The target is a PhoH-like protein from Enterobacteriaceae, possibly a single domain of it, with the sequence: MNIDTREITLEPADNARLLSLCGPFDDNIKQLERRLGIEINRRDNHFKLTGRPICVTAAADILRSLYVDTAPMRGQIQDIEPEQIHLAIKEARVLEQSGGERAGVRQSGQYQKPNAA

The starting design is a 76-residue minibinder with the sequence: MRRRRRRLTRRERREERREFRRFMRRLRRIIRESDTKEEAERLAKYMVRRYTRRFGGGDPEDEREVLRMIDRRFDQ

Predicted structure:
């Protein structure tokens, strides 16, 4: 299992926008960590992402996109809604499902749902 | 005083149609890739709400069409 570490910086640095991105009690960050199976460590506008390379790449892209969405509209910093995070993760996982999991290719080549508990 | 809606130029109308087509492709993809009907409805409703907030009030017929898309995917 490969573990990668990536550092990104979200610019421009804006504490109000960073608070909106992270959510109350860093809930948005925690959701990303849980859903993508990664670790996220933040210091100001610098983020250190640790996990599987495809998941780390997805997380970096999501953080950049969400940060753009915090930009002020009519002078108001925009909050990140839970559905927005869910949607971002879903779209990133479409990329992961379609191309990233060659090592997990089934020997039969057949997708099978469990039919019994 | 209410803000008047600007008449769109030809370029702006073309751009709006492009944005709508992009939105619909994204929406269809999310519905296809959702694991449950509840997930598809929640995400689709959010996407529609965000789109209409950005480009003006939503047409109720568009919402019905989205719900029909979800029904076709999940109600077999």
């Amino acid at each position: 299992m490969n573990i990668d570490t990536r550092e990104i910086t979200l610019e421009p640095a804006d504490n109000a926008r960073l608070l909106s991105l992270c959510g109350p009690f860093d809930d948005n960050i925690k959701q990303l960590e849980r859903r993508l199976g990664i670790e996220i460590n933040r210091r100001d506008n610098h983020f250190k992402l640790t996990g599987r390379p495809i998941c780390v790449t997805a997380a970096a892209d999501i953080l950049r996109s969400l940060y753009v969405d915090t930009a002020p509209m009519r002078g108001q910093i925009q909050d990140i809604e839970p559905e927005q995070i869910h949607l971002a993760i879903k779209e990133a996982r479409v990329l992961e499902q379609s191309g990233g999991e060659r090592a997990g290719v089934r020997q039969s080549g057949q997708y099978q749902k469990p039919n019994a508990a | 005083m209410r803000r008047r809606r600007r008449r769109l130029t030809r370029r702006e109308r073309r751009e709006e149609r492009r944005e709508f087509r992009r939105f619909m492709r994204r929406l269809r993809r999310i519905i296809r890739e959702s694991d449950t009907k509840e997930e598809a409805e929640r995400l689709a409703k959010y996407m529609v709400r965000r789109y209409t907030r950005r480009f003006g009030g939503g047409d109720p017929e568009d919402e019905r069409e989205v719900l029909r898309m979800i029904d076709r995917r999940f109600d077999q």

The site is a largely helical surface of the target, where hydrophobic L87 and V94 lie among acidic D69, E81, E83 and E91, polar Q84 and H86, and basic K90. The binder initially meets it with helix 2, helix 3 and the loop between them. All structures here are computed, and the effect of each mutation is inferred from prediction rather than measured. Mutations always refer to the binder, and each mutant is compared with the working design, the best sequence up to that point.

With S34Q, predicted affinity falls sharply. Binder S34 sits in the loop after helix 2 and only grazes target K90, yet the glutamine mutant cannot be placed reliably on the target. So marginal a contact does not explain the loss, and the longer side chain may instead disturb the loop.

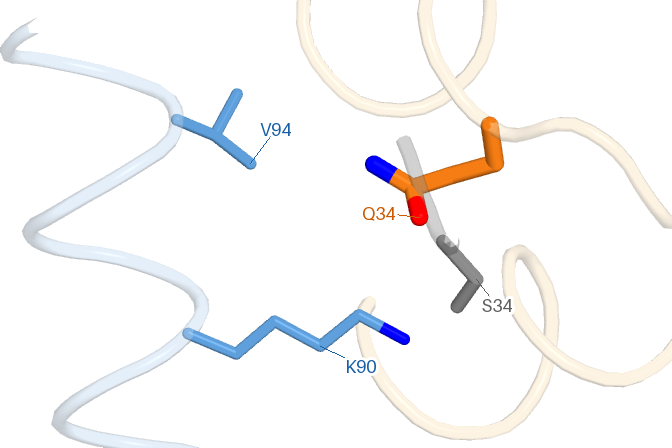
The S34Q site beside target K90 and V94, with the old side chain in gray, the new one in orange and target residues in blue. Dashes in these pictures mark polar contacts in a single prediction; the text goes by what most predictions agree on, which may be fewer bonds.

Combining E33N, E39Q and L43Q also brings a large fall in predicted affinity, and the binding mode becomes uncertain. In the starting design, E33 hydrogen-bonds to target K90 through the backbone and rests against V94. On helix 3, E39 hydrogen-bonds to target H86 and forms a salt bridge with K90, while L43 lies against H86 and L87. The amides remove negative charge near the lysine and make a hydrophobic contact polar, although their separate costs are unknown.

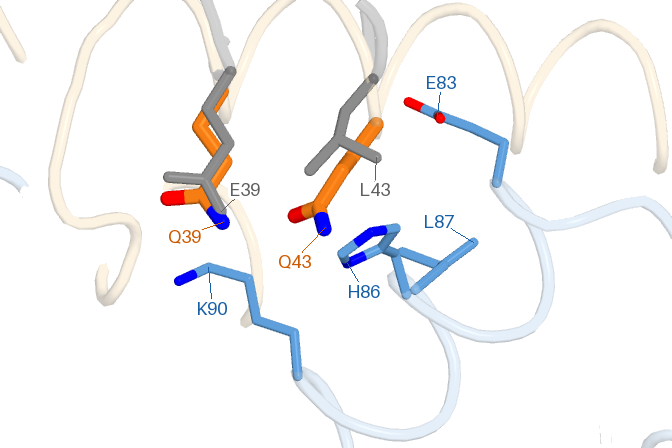
L43Q and E39Q with target E83, H86, L87 and K90.

The substitution R26K lowers predicted affinity steeply. R26, on helix 2, lies along target E91 and forms a salt bridge with it, whereas the lysine mutant yields no dependable complex. Since both side chains are positive, the position probably needs the longer reach of arginine or its flat guanidinium group, which can donate several hydrogen bonds.

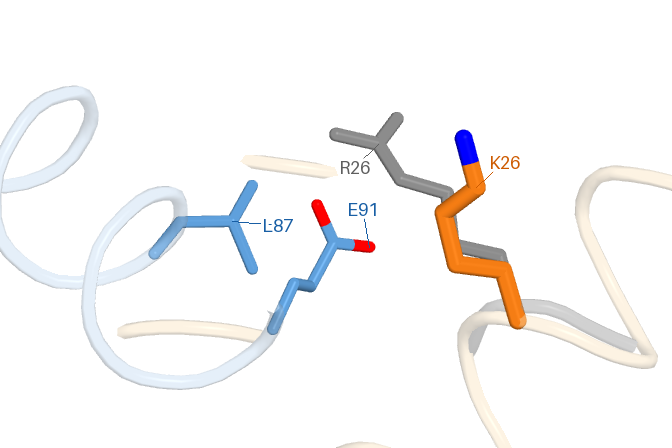
R26K overlaid on the earlier pose, with target L87 and E91.

For S34G, predicted affinity falls a long way. Glycine removes the side chain that brushed target K90, and the binder's position is again unresolved. As both a larger and a smaller residue fare poorly, serine may be valuable for shaping the loop, with its small hydroxyl-bearing side chain helping to set the turn between the contacting helices.

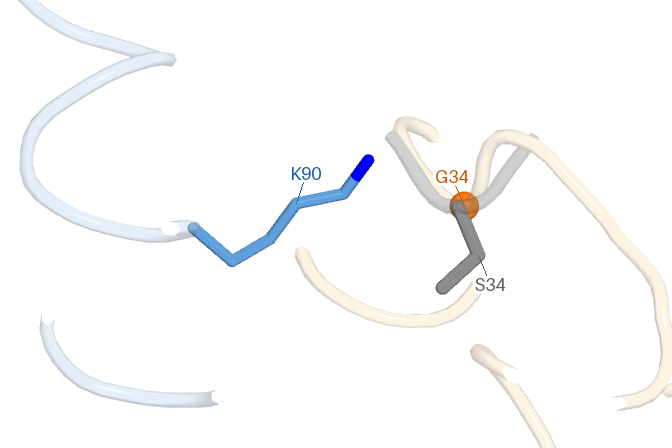
S34G overlaid on the earlier pose, with target K90.

The mutant carrying R26Y, D35E and R53A shows a large fall in predicted affinity. Each original residue forms a salt bridge with the target: R26 with E91, loop residue D35 with K90, and R53 of helix 3 with E81. Tyrosine and alanine cannot pair with acids in this way, and glutamate moves the charge at position 35 outward. No credible pose emerges, which agrees with the sensitivity of R26 without singling it out.

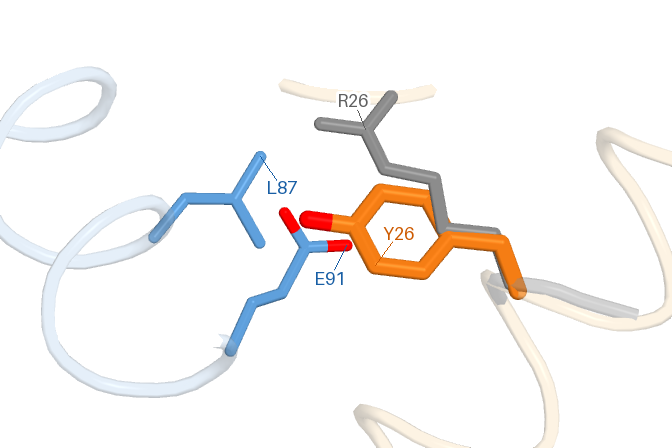
R26Y overlaid on the earlier pose, with target L87 and E91.

With Y46I, predicted affinity rises. The tyrosine on helix 3 lies across target E81, E83, Q84 and L87 and hydrogen-bonds to Q84. Isoleucine gives up that bond and the E81 contact but keeps the rest of the packing, and the binder shifts. Binder R42 exchanges its hydrogen bond to target H86 for a salt bridge with E83, while binder E33 leaves V94 and binder D35 loses its bridge to K90. Binder R29 comes to rest against the like-charged target R93. A compact aliphatic side chain plausibly lets helix 3 seat better over the target's leucine, outweighing these costs. Y46I is carried forward in the working design.

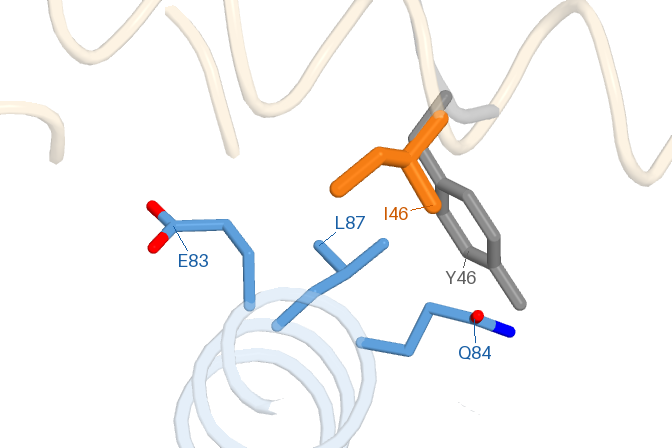
Y46I with target E83, Q84 and L87, the previous binder overlaid on the new pose.

Predicted affinity falls when R17Y, F20E and R28N are introduced together on helix 2. In the working design, F20 rests against target Y111 and K113, but the glutamate makes no lasting contact and the pose moves. R28 only skims target G109, the asparagine does not engage the target, and position 17 has no steady partner in either form. Loss of the aromatic packing is the most evident explanation, though it is not tested alone.

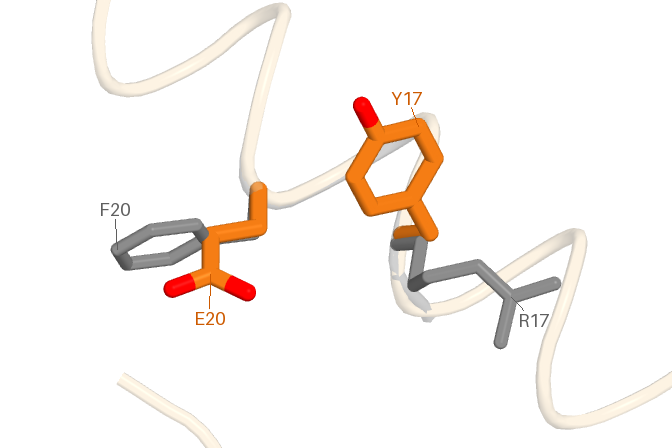
F20E and R17Y, the previous binder overlaid on the new pose, with no target residue near enough to draw.

F23M, also on helix 2, produces a steep fall in predicted affinity and leaves the complex poorly defined. F23 has no persistent contact with the target, so interface contacts cannot account for this. The rigid ring may brace the binder's own helices in a way that flexible methionine does not.

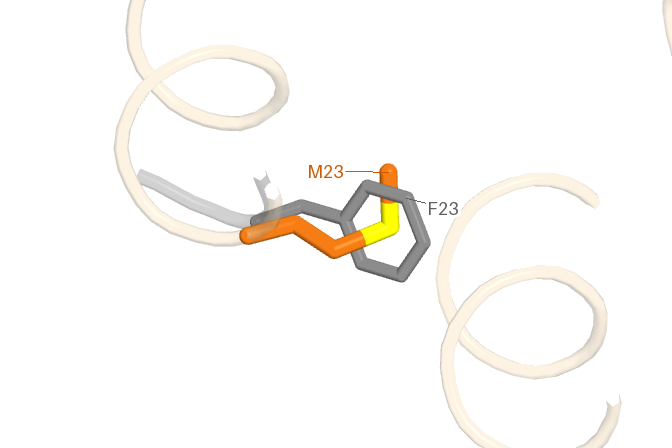
F23M overlaid on the earlier pose, with no target residue near enough to draw.

On shortening a helix 2 side chain by I30V, predicted affinity falls heavily. I30 packs against target L87 and K90, and with valine no trustworthy arrangement is found. The two residues are both hydrophobic and β-branched and differ by a single carbon, which suggests that the full length of isoleucine is needed to fill this space.

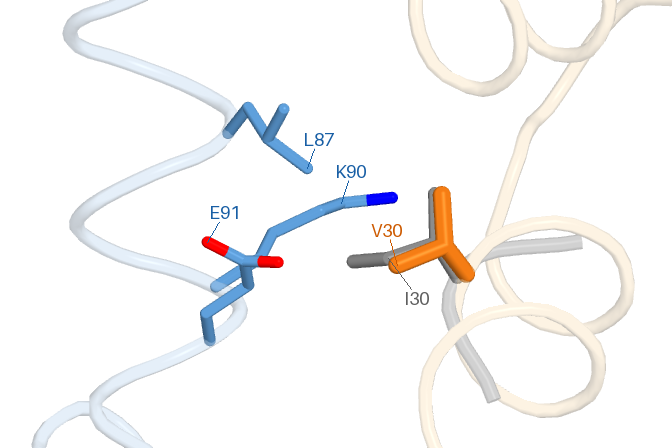
I30V with target L87, K90 and E91.

Together, M1L, R29L and E33A make predicted affinity rise greatly. Before the change, helix 2 places R29 near target R93 and E33 near target E96, in each case confronting a charge with its like. Afterwards the pose shifts, L29 packs against target V94, and A33 retains the backbone hydrogen bond to K90, which needs no particular side chain. Position 1 stays clear of the target throughout. Relief of repulsion and a hydrophobic partner for the valine probably explain the gain, but the credit cannot be divided. All three mutations join Y46I in the working design.

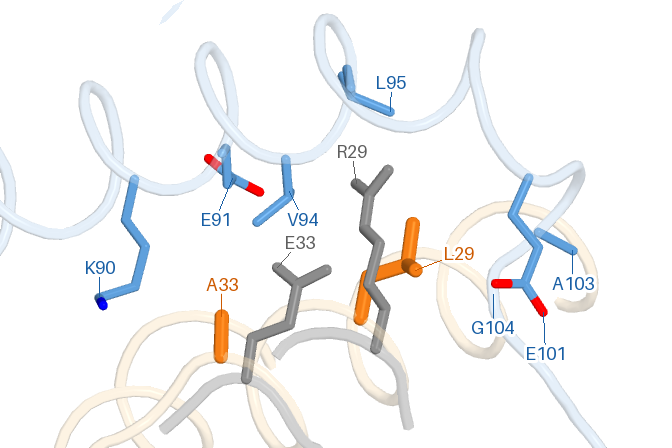
R29L and E33A with nearby target residues, including K90, E91, V94 and L95.

The combination of F23M, Y51L and D71A causes predicted affinity to fall markedly. None of these positions, on helices 2, 3 and 4 respectively, touches the target consistently before or after mutation. Elsewhere, binder R26 gains a salt bridge to target E91 and binder R50 trades packing on D69 for a salt bridge with it, while binder L43 loses contact with E83. These changes do not explain so large a loss. Replacing two aromatic residues may loosen the fold, and the added salt bridges evidently do not compensate.

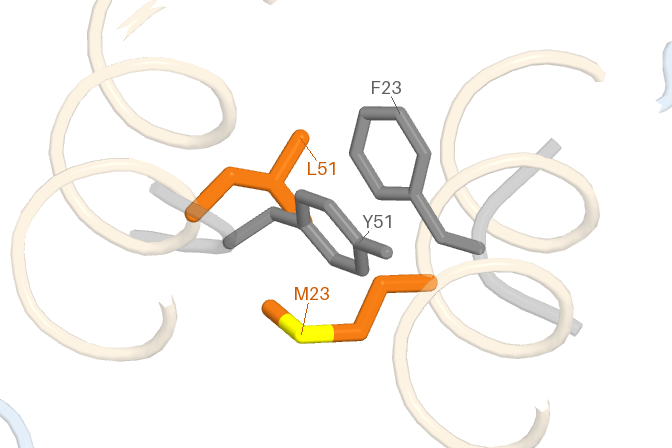
F23M and Y51L, with no target residue near enough to draw.

For R49Y, R50H and R53S, all on helix 3, the fall in predicted affinity is large, with no well-defined complex. R49 has only a glancing contact with target Q84. R50, however, packs against D69 and forms a salt bridge with E91, and R53 hydrogen-bonds to the backbone of D69 and lies against M73. Histidine and serine are shorter and largely or wholly uncharged, so they probably cannot serve this acidic region as the arginines do.

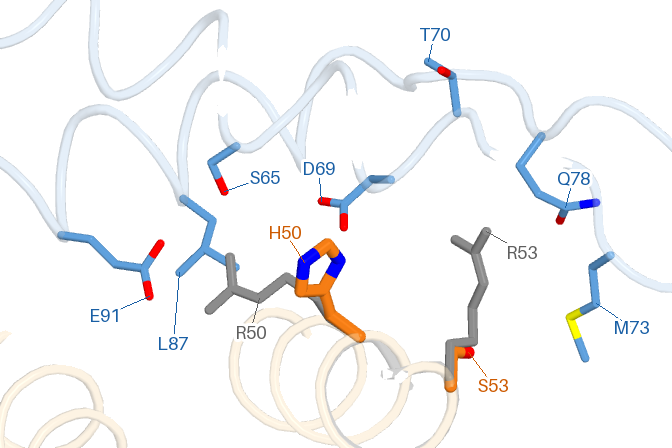
R50H and R53S overlaid on the earlier pose, with target residues including D69, M73 and E91.

When F23M is made alone in the current working design, predicted affinity falls, though less severely than with Y51L and D71A alongside it. Neither phenylalanine nor methionine maintains a target contact. The penalty in both backgrounds supports a structural role for the ring, and the comparison suggests that one or both accompanying mutations add a cost of their own.

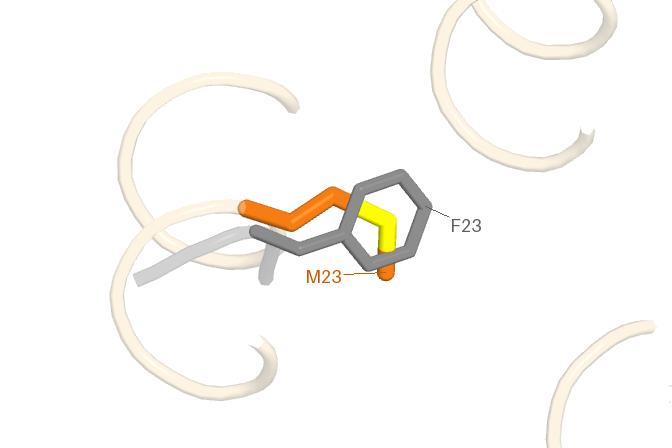
F23M, with no target residue near enough to draw.

With R25M, E39N and R54L, predicted affinity falls substantially and the binder has no assured placement. R25 on helix 2 has no regular partner on the target. E39 links target H86 and K90, and R54 on helix 3 hydrogen-bonds to target S65 and forms a salt bridge with D69. Asparagine is shorter than glutamate and neutral, and leucine can make neither of the arginine's polar interactions, so either change could be responsible.

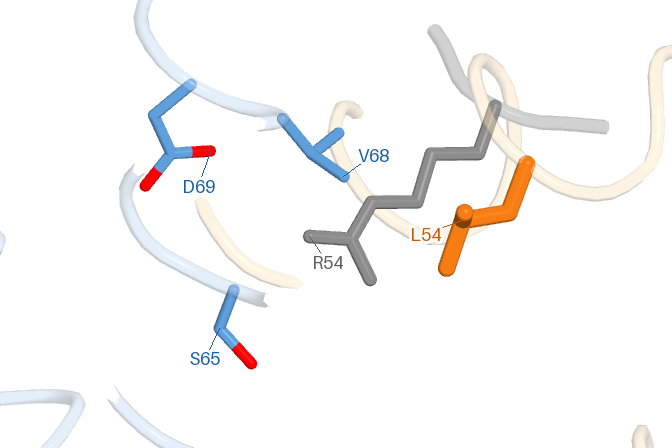
R54L with target S65, V68 and D69.

R42Q leads to a fall in predicted affinity. Glutamine still lies against target E83, as the arginine on helix 3 does, but the salt bridge is gone, and neighbouring binder L43 also loses its contact with E83. Because this is a single mutation, it gives fairly direct evidence that positive charge is useful opposite this glutamate.

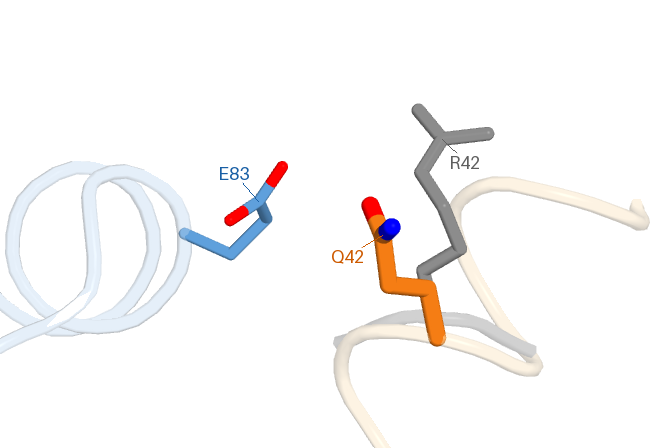
R42Q with target E83.

After E61Q, predicted affinity is essentially unchanged. The glutamate on helix 4 touches target P114, and the glutamine has no sustained contact. The proline offers no charge to pair with, and this peripheral packing appears to contribute little. The working design keeps E61.

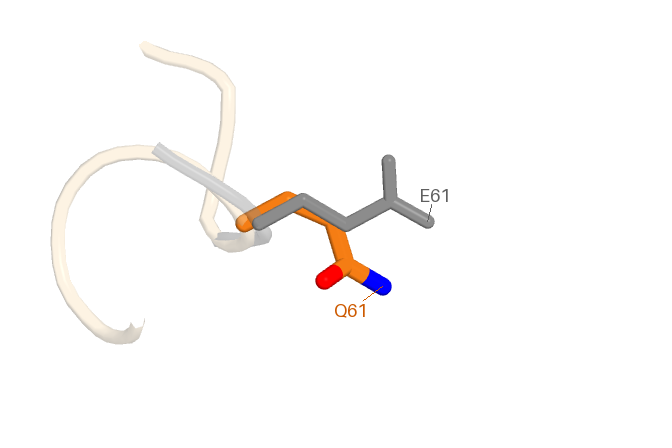
E61Q, the previous binder overlaid on the new pose, with no target residue near enough to draw.

Predicted affinity likewise holds steady with R21Q. The arginine on helix 2 has no stable target partner, and glutamine merely brushes target S108. This charge seems dispensable, but removing it brings no advantage and the mutation is not adopted.

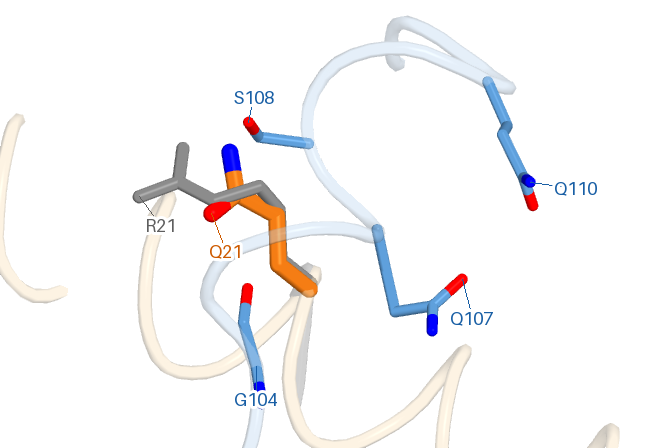
R21Q with target G104, Q107, S108 and Q110.

The mutations L29I, E39D and R54W together give a severe fall in predicted affinity, and no reliable pose. Isoleucine changes the shape of the side chain resting on target V94. Aspartate preserves the charge at position 39 but may be too short to span target H86 and K90, while tryptophan sets a bulky neutral ring where R54 engages S65 and D69. Every mutant altering E39 or R54 fares poorly, though always in the company of other changes.

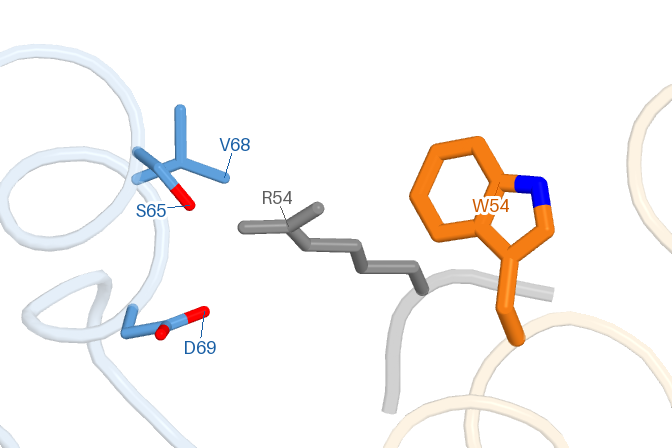
R54W overlaid on the earlier pose, with target S65, V68 and D69.

With A33I, L43H and R50I, predicted affinity falls far and the binder shifts. I33 packs against target K90 and V94 in place of the backbone hydrogen bond made by A33. Whereas L43 contacts target E83, H86, L87 and K90, histidine reaches only L87. I50 touches target Q84 but gives up the arginine's contacts with D69 and E91. Binder R22 and R26 gain hydrogen bonds to target S65, and R26 a salt bridge to E91, but binder L29 leaves V94, E39 loses its bond to H86 and M47 leaves L87. The new polar contacts appear to be poor compensation for the disrupted central packing.

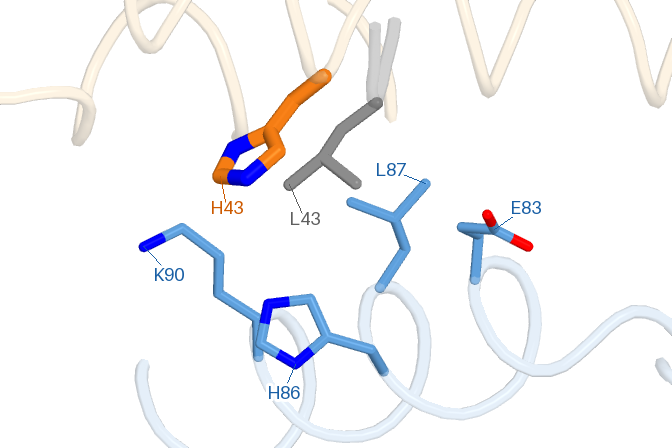
L43H with target E83, H86, L87 and K90.

The best design overall carries M1L, R29L, E33A and Y46I. It has a confidently modelled interface and a much higher predicted affinity than the starting design, and its sequence is: LRRRRRRLTRRERREERREFRRFMRRLRLIIRASDTKEEAERLAKIMVRRYTRRFGGGDPEDEREVLRMIDRRFDQ

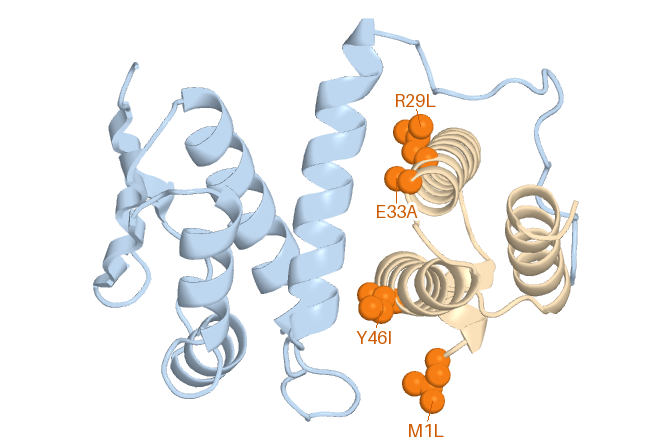
The final complex, with the target in pale blue, the binder in pale orange and the side chains that differ from the start as orange spheres.

Against this target, the predictions favor a closely fitted aliphatic centre. Binder I30, L43, I46 and M47 gather around target L87, and L29 covers V94, with A33 keeping a backbone hydrogen bond to K90. Size matters as well as hydrophobicity, since isoleucine is preferred to valine at position 30 and to tyrosine at position 46. Around this centre they favor long, complementary charged side chains: E39 for target H86 and K90, R42 for E83, R50 for E91, and R53 and R54 for the region around D69. Of these, only R42 is tested in isolation. Arginine is also preferred at position 26, which ends up against target L95. At the edge, binder F20, D62 and E65 meet the target's Y111–K113 segment, while positions 21 and 61 tolerate glutamine.

The predictions argue against like charges facing target R93 and E96, polar replacements for L43, and shortening or neutralizing the side chains that form salt bridges. They also favor retaining S34 and F23, which hardly engage the target but may hold the binder in the shape that the site requires.